# Mutating a minibinder against a Coriobacteriaceae 4Fe-4S Mo/W bis-MGD-type domain-containing protein

Target sequence: MADTQALQFHCTTCPSECLLDVVIEKDGDVTRVLSVHGNRCQRGAAFAEQETTCPMRILATTVPVTGGDQPLLPVRTKEAIPRALHMQAMELLRATQAVAPVRMGDVVVPDILDSGVDVVASLDIDCER

Starting minibinder, 74 residues: MKRKYWMVTVVNKKTKKYKQYLFKDEDNYGAINYVPDPKNPLALLPSKKQAKKIAEEAREMAKDAEIEIEEIER

This is the structural model for those sequences.
């Protein structure tokens, strides 16, 4: 049975920050946008659809470090990636290892899952001594 | 009133420095994450069962690391 919800949030695609009134329909795991009001351009409507149906989020986790003075390296996607990719990305990252030394911002996994986004180190890890 | 908690620690076996206190990051699909300070509330795990699961995952992930479970009251 489909459920209808009314949501309100600000569009972040331009400086206007339009306040959007969005109505969605949820049918099981499927969400679709029924209406969007408050947008001044097509970008607001597109933003509402993306935010409600294809959310983008930063994925953060840790990976093991070979030869480091610390055993786990925090990593994160450099930009938000579709939440739908996060489980597959986590599976890949669980099989990923880094080698010391590591500097914050170093690319640990380039272009994860063909997302266009690199996974980068969030911290420096020096070699063990 | 004091409560029982558990902490899971991981260190490099060779140096035994820079303890990492593990938790499951529910905002990131249950990823293993850590804090460096044992006084951070995230270091405190609410059950021994959870601590054992985190330690098991960490041992598979960081096979050369030293991993321990510690019971604590706060």
């Amino acid at each position: 049975m489909a459920d209808t919800q009314a949501l309100q949030f600000h569009c972040t695609t331009c400086p206007s920050e339009c306040l959007l009134d969005v109505v969605i329909e949820k049918d099981g795991d499927v969400t679709r946008v029924l209406s969007v009001h408050g947008n001044r351009c097509q970008r607001g409507a597109a933003f509402a659809e993306q935010e409600t149906t294809c959310p983008m989020r930063i994925l953060a986790t840790t990976v093991p470090v070979t030869g480091g003075d610390q055993p786990l390296l925090p990593v994160r996607t450099k930009e938000a990636i579709p939440r739908a990719l996060h489980m597959q990305a986590m599976e890949l990252l669980r099989a990923t290892q880094a080698v010391a030394p590591v500097r914050m911002g170093d690319v640990v996994v380039p272009d994860i899952l063909d997302s266009g986004v690199d996974v980068v180190a969030s911290l420096d890890i020096d070699c063990e001594r | 009133m004091k409560r029982k908690y558990w902490m899971v620690t991981v260190v490099n076996k060779k140096t035994k420095k820079y303890k990492q206190y593990l938790f499951k990051d529910e905002d990131n699909y249950g990823a293993i994450n850590y804090v460096p300070d044992p006084k951070n509330p995230l270091a405190l795990l609410p059950s021994k069962k959870q601590a054992k699961k985190i330690a098991e995952e960490a041992r598979e992930m960081a096979k050369d690391a030293e991993i321990e479970i510690e019971e604590i009251e706060r």

The site spans the target's strand residues Ala60 to Pro64, a loop from Gly68 to Pro71 leading into Leu72, and a helical surface bearing Arg83, His86, Met87 and Met90. The binder's third strand lies against target Thr61 and Thr62, while its Val10, Asn12, Tyr18 and Gln20 meet the loop.

All structures are computed, as is every judgment that a mutation strengthens, weakens or preserves binding; nothing is measured. Each variant is made from the incumbent, the best binder design so far.

## 1. Positions 12 and 33

Glycine in place of Asn12, with serine in place of Asn33, is predicted to be tolerated. Binder Asn12 loses its hydrogen bonds to target Glu128 and the Gly68 backbone, while position 33 only grazes the target either way. Binder Lys14 and Thr15 pick up contacts with target Glu128 and Asp69, respectively, which may compensate. The starting design remains the incumbent.

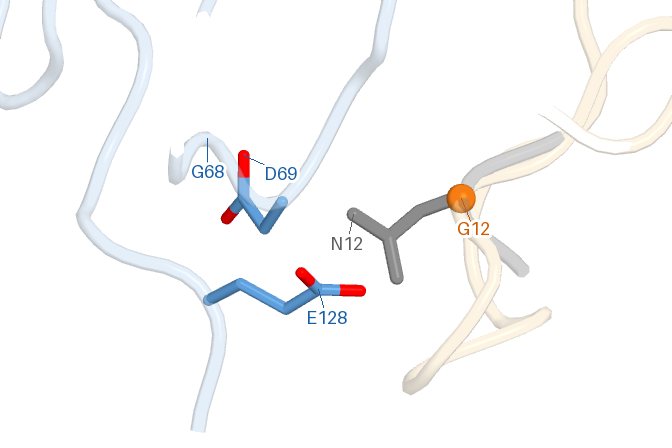
Glycine (orange) in place of binder Asn12 (gray), with target Gly68, Asp69 and Glu128 in blue. In every panel, a dashed line is a polar contact in that particular model; only those that persist from model to model count as bonds in the text.

## 2. Positions 29 and 31

Glutamine in place of Tyr29 and leucine in place of Ala31 are expected to reduce affinity sharply. The tyrosine's hydrogen bond to target Arg83 and the alanine's fit against target Thr61 and Met90 give way to a complex that cannot be modelled reliably. Leucine may be too large for that space, but neither mutation is tested alone. Both are dropped.

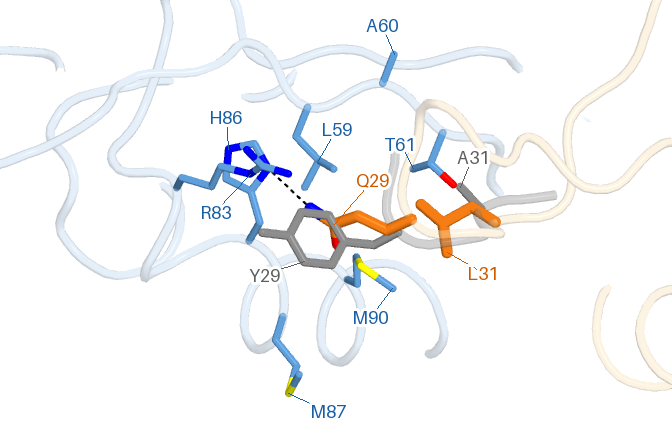
Glutamine and leucine in place of binder Tyr29 and Ala31, near target Thr61, Arg83, His86 and Met90.

## 3. Position 29

With proline in place of Tyr29, the design comes out ahead in the prediction. This loop residue gives up its bond to target Arg83 and its packing with His86 and Met87, now only brushing the target's methionines. However, the binder's Gly30 backbone gains a hydrogen bond to target Arg94, and binder Asn33 settles against target Thr61. Proline may shape the loop to suit the adjoining strand. This variant becomes the incumbent.

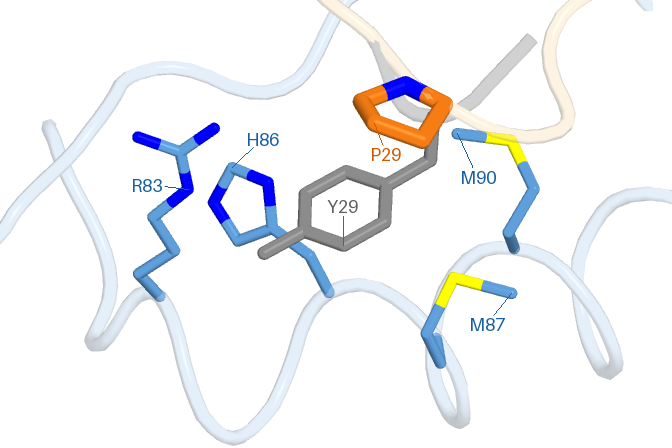
Proline in place of binder Tyr29, beside target Arg83, His86, Met87 and Met90.

## 4. Position 12

Phenylalanine in place of Asn12 is predicted to be severely damaging. Its ring cannot supply the amide's hydrogen bonds to target Gly68 and Glu128, and no dependable placement of the binder emerges. Lost polarity and added bulk are both plausible causes. Asn12 stays.

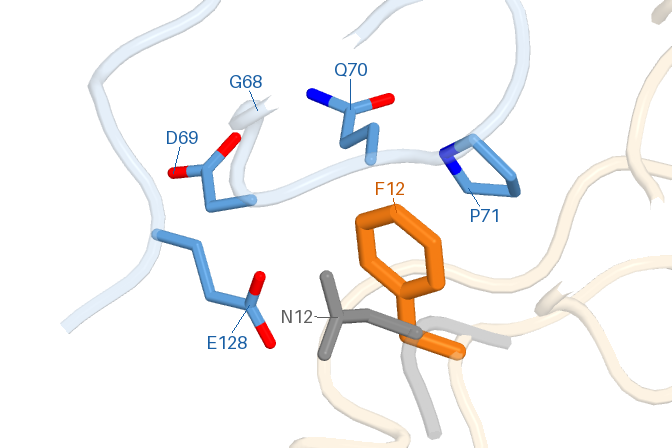
Phenylalanine in place of binder Asn12, with target Gly68 to Pro71 and Glu128.

## 5. Positions 32 and 62

A variant with leucine in place of Ile32 and tyrosine in place of Ala62 is much less likely to bind, by the model. Leu32 adds backbone hydrogen bonding to the target strand. Tyr62, unlike the lightly engaged alanine, bonds to target Thr62 and rests against Val63, Pro64 and Leu72. Elsewhere, binder Val10 and Gln20 lose target Pro71, and binder Asn12 loses target Glu128, suggesting that the new contacts displace the binder from the target loop. The pair is discarded.

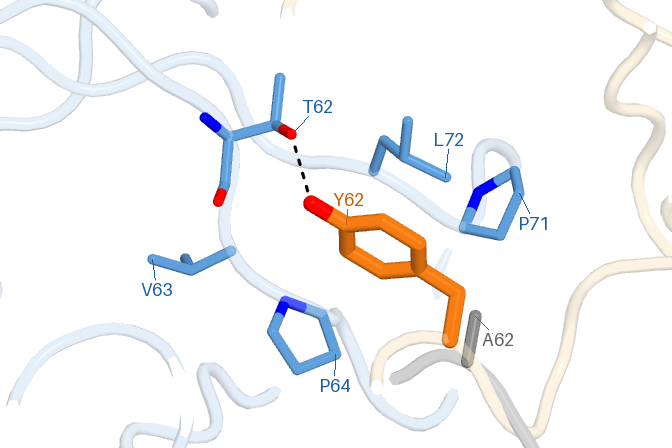
Tyrosine in place of binder Ala62, among target Thr62, Val63, Pro64 and Leu72.

## 6. Position 30

Tyrosine in place of Gly30 is expected to leave affinity about the same. The backbone bond to target Arg94 persists, the ring covers target Met87 and Met90, and binder Ile32 gains backbone bonds. Against this, binder Asn28 and Asn33 release target Ala60 and Thr61, so gains and losses may cancel. The incumbent keeps glycine.

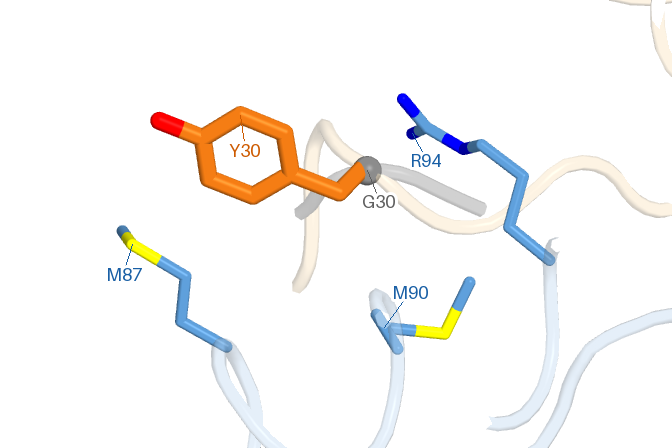
Tyrosine in place of binder Gly30, near target Met87, Met90 and Arg94.

## 7. Positions 28 and 32

Together, methionine in place of Asn28 and leucine in place of Ile32 are expected to enhance affinity. Position 28 trades a hydrogen bond with the target's Ala60 backbone for packing against its Leu59, His86 and Met90, a largely nonpolar patch suited to a flexible, hydrophobic side chain. Leu32 again bonds through its backbone to target Thr61 and Thr62. Credit cannot be divided, though the result casts suspicion on the tyrosine in variant 5. Both mutations are carried forward.

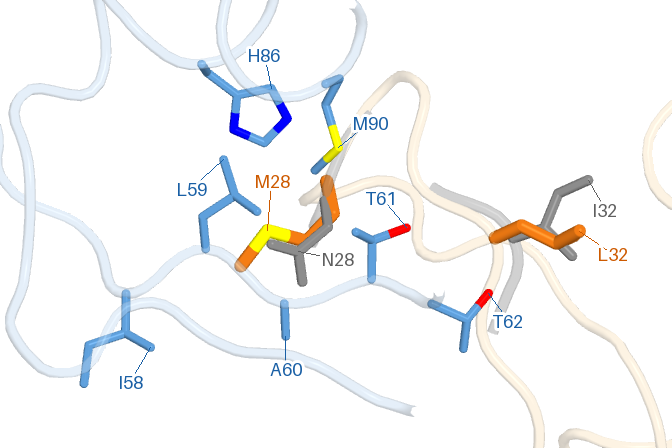
Methionine and leucine in place of binder Asn28 and Ile32, with target Leu59 to Thr62, His86 and Met90.

## 8. Position 65

Phenylalanine in place of Ala65 comes out behind in the prediction. The ring retains alanine's contact with target Pro71 and also reaches target Pro64. Nothing is lost, so the contacts do not explain the decline. Alanine is retained.

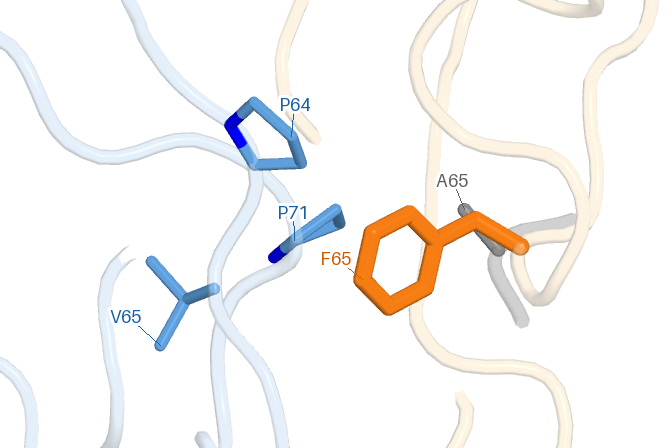
Phenylalanine in place of binder Ala65, beside target Pro64, Val65 and Pro71.

## 9. Position 22

Glutamine in place of Leu22 makes the design far less likely to bind, by the model. The leucine, on the second strand, only skims target Leu72, yet without it the binder has no reliable docking position. It may support the binder's own fold in a way that a polar amide cannot. The incumbent stands.

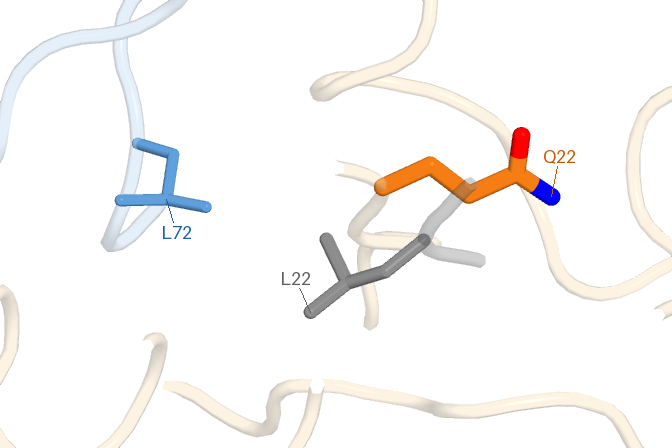
Glutamine in place of binder Leu22, superimposed on the earlier design's pose near target Leu72.

## 10. Positions 29 and 40

Aspartate in place of both Pro29 and Asn40 comes out level in the prediction. In the incumbent, the proline lies against target His86; Asp29 hydrogen-bonds to that histidine and forms a salt bridge with target Arg83. Position 40 makes no lasting contact in either form. Binder Met28 and Ala31 both lose target Met90, possibly offsetting the charge pairing. Neither mutation is adopted here.

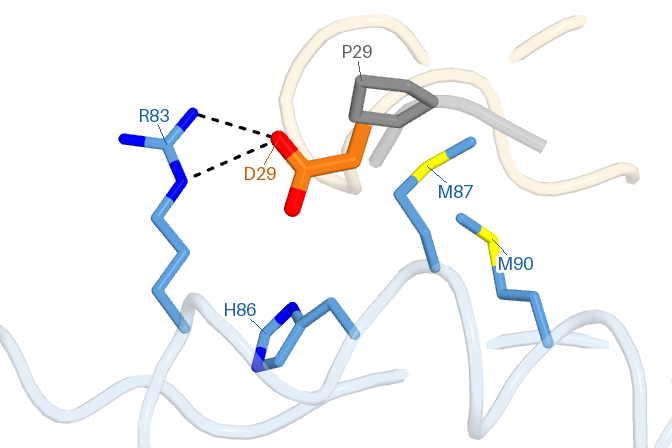
Aspartate in place of binder Pro29, with target Arg83, His86, Met87 and Met90.

## 11. Position 20

Leucine in place of Gln20 is expected to reduce affinity. Glutamine sits against target Leu72 and hydrogen-bonds to its backbone, whereas leucine has no polar tip and meets target Gln70 instead. Binder Tyr18 also loses its contact with that target glutamine. The amide probably helps locate the second strand, and Gln20 is kept.

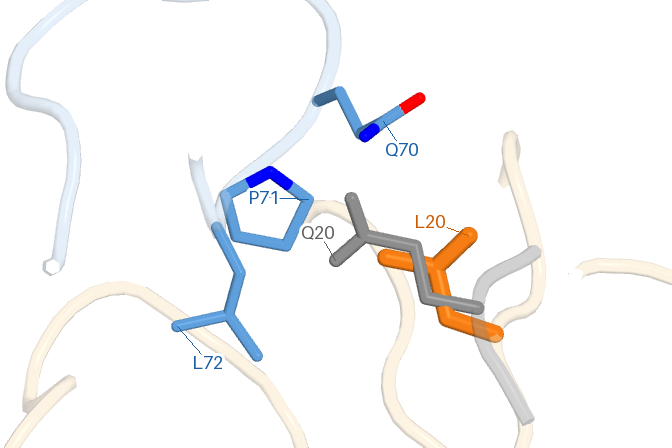
Leucine in place of binder Gln20, near target Gln70, Pro71 and Leu72.

## 12. Positions 12 and 20

Tyrosine in place of Asn12, combined with arginine in place of Gln20, is predicted to be highly damaging. Tyrosine still bonds to target Glu128, and arginine finds target Gln70, but the hydrogen bonds to the target backbone at Gly68 and Leu72 disappear. Larger polar residues apparently fail to reproduce the amides' geometry, although their separate costs are unknown. Both are rejected.

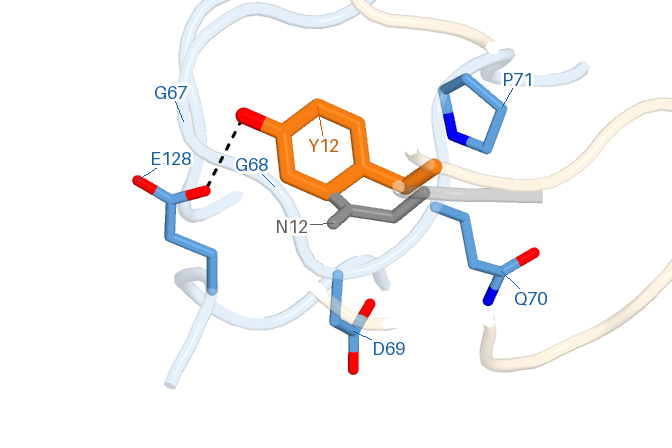
Tyrosine in place of binder Asn12, alongside target Gly67 to Pro71 and Glu128.

## 13. Positions 29 and 57

With aspartate in place of Pro29 and isoleucine in place of Glu57, the design is more likely to bind, by the model. Asp29 again pairs with target Arg83 and His86, now packing against both as well. On the binder helix, the glutamate has no steady partner, but isoleucine lies against target Arg94, presumably along its nonpolar stem. Binder Asn33 bonds to the target's Ala60 backbone, as in variant 10. That variant's neutral result suggests a contribution from Ile57, without isolating it. The pair enters the incumbent.

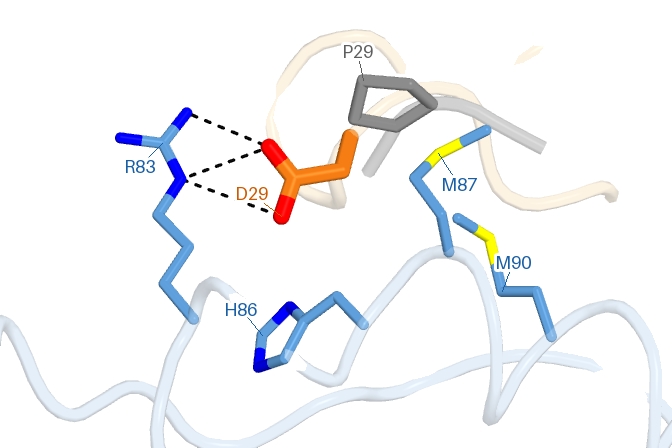
Aspartate in place of binder Pro29, shown with target Arg83, His86, Met87 and Met90.

## 14. Positions 20 and 32

Asparagine in place of Gln20 plus valine in place of Leu32 comes out far behind in the prediction. The shorter amide loses target Pro71 and Leu72, including the backbone hydrogen bond, and binder Val10 also leaves that proline. Valine keeps a backbone bond to target Thr62 but lacks leucine's fuller strand pairing. Either loss could matter, and the incumbent is unchanged.

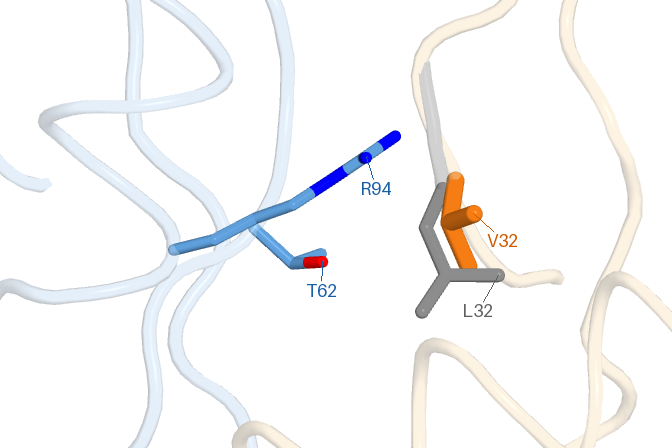
Valine in place of binder Leu32, with target Thr62 and Arg94.

## 15. Positions 33 and 57

Leucine in place of Asn33 and tyrosine in place of Ile57 are expected to reduce affinity greatly. Leucine still touches target Thr61 but forfeits the hydrogen bond to the Ala60 backbone. Tyrosine adds a bond to target Arg94, yet binder Met61 loses that arginine, and binder Asp29 loses its salt bridge with target Arg83. The disturbance seems to spread beyond the mutated sites. Neither mutation is kept.

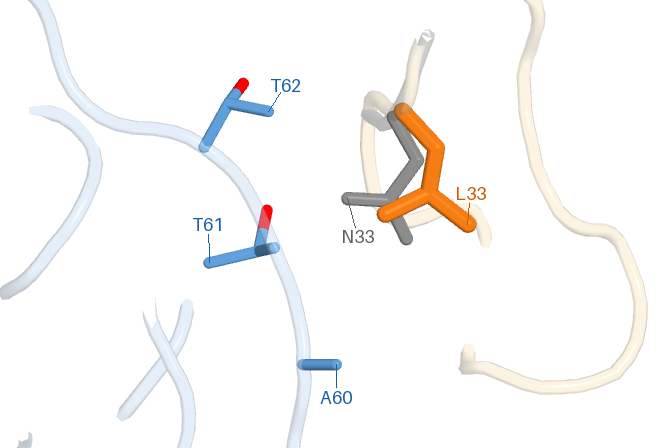
Leucine in place of binder Asn33, beside target Ala60, Thr61 and Thr62.

## 16. Positions 12 and 28

Glycine in place of Asn12, with arginine in place of Met28, is predicted to be damaging. The bonds to target Gly68 and Glu128 vanish, this time without the neighboring contacts gained in variant 1. Arginine keeps target Ala60 but loses Leu59, and binder Ala31 parts from target Met90. A charged residue may suit this nonpolar patch poorly, though the two mutations' effects cannot be separated. The incumbent holds.

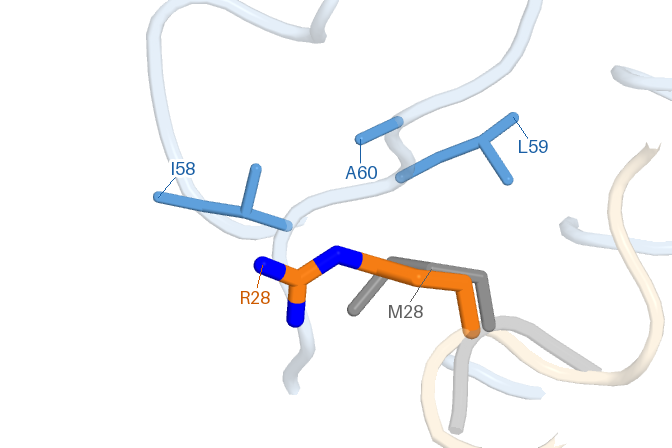
Arginine in place of binder Met28, near target Ile58, Leu59 and Ala60.

## The final design and what the target wants

The best design overall is variant 13: MKRKYWMVTVVNKKTKKYKQYLFKDEDMDGALNYVPDPKNPLALLPSKKQAKKIAEIAREMAKDAEIEIEEIER

It carries methionine in place of Asn28, aspartate in place of Tyr29 (by way of proline), leucine in place of Ile32 and isoleucine in place of Glu57. It comes out far ahead of the starting design in the prediction, with a confidently modelled interface.

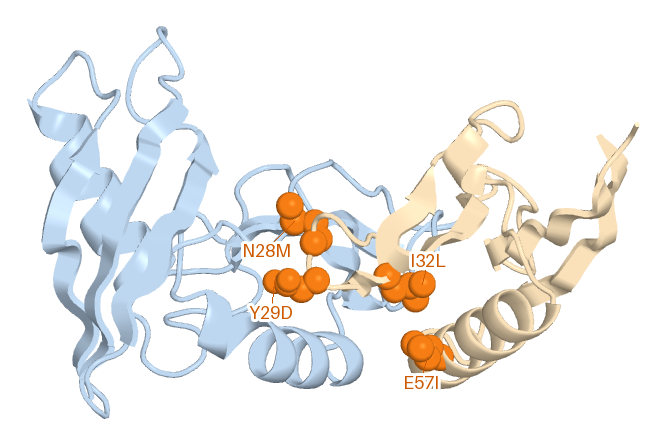
The final complex, with the target pale blue, the binder pale orange and side chains that differ from the start as orange spheres.

The predictions favor a binder that holds the target's strand, loop and helical surface together. Along the strand, they favor binder Leu32 for backbone pairing and Asn33 for its bond to target Ala60, flanked by small Ala31 and aromatic Tyr34. Around the loop, they favor the amides of binder Asn12 and Gln20, which reach the target backbone at Gly68 and Leu72, with binder Val10 and Ala65 against target Pro71.

Toward the helical surface, the preferred combination is hydrophobic Met28 beside target Leu59, acidic Asp29 facing target Arg83 and His86, and aliphatic Ile57 against target Arg94. These residues arrive in paired mutations, so their individual worth is less certain.

The predictions argue against aromatic bulk at binder positions 12, 65 and probably 62, against replacing Gln20, and against glutamine at position 22, despite its minimal contact. Extra packing is not enough in these models, especially when it comes at the expense of existing hydrogen bonds to the target backbone.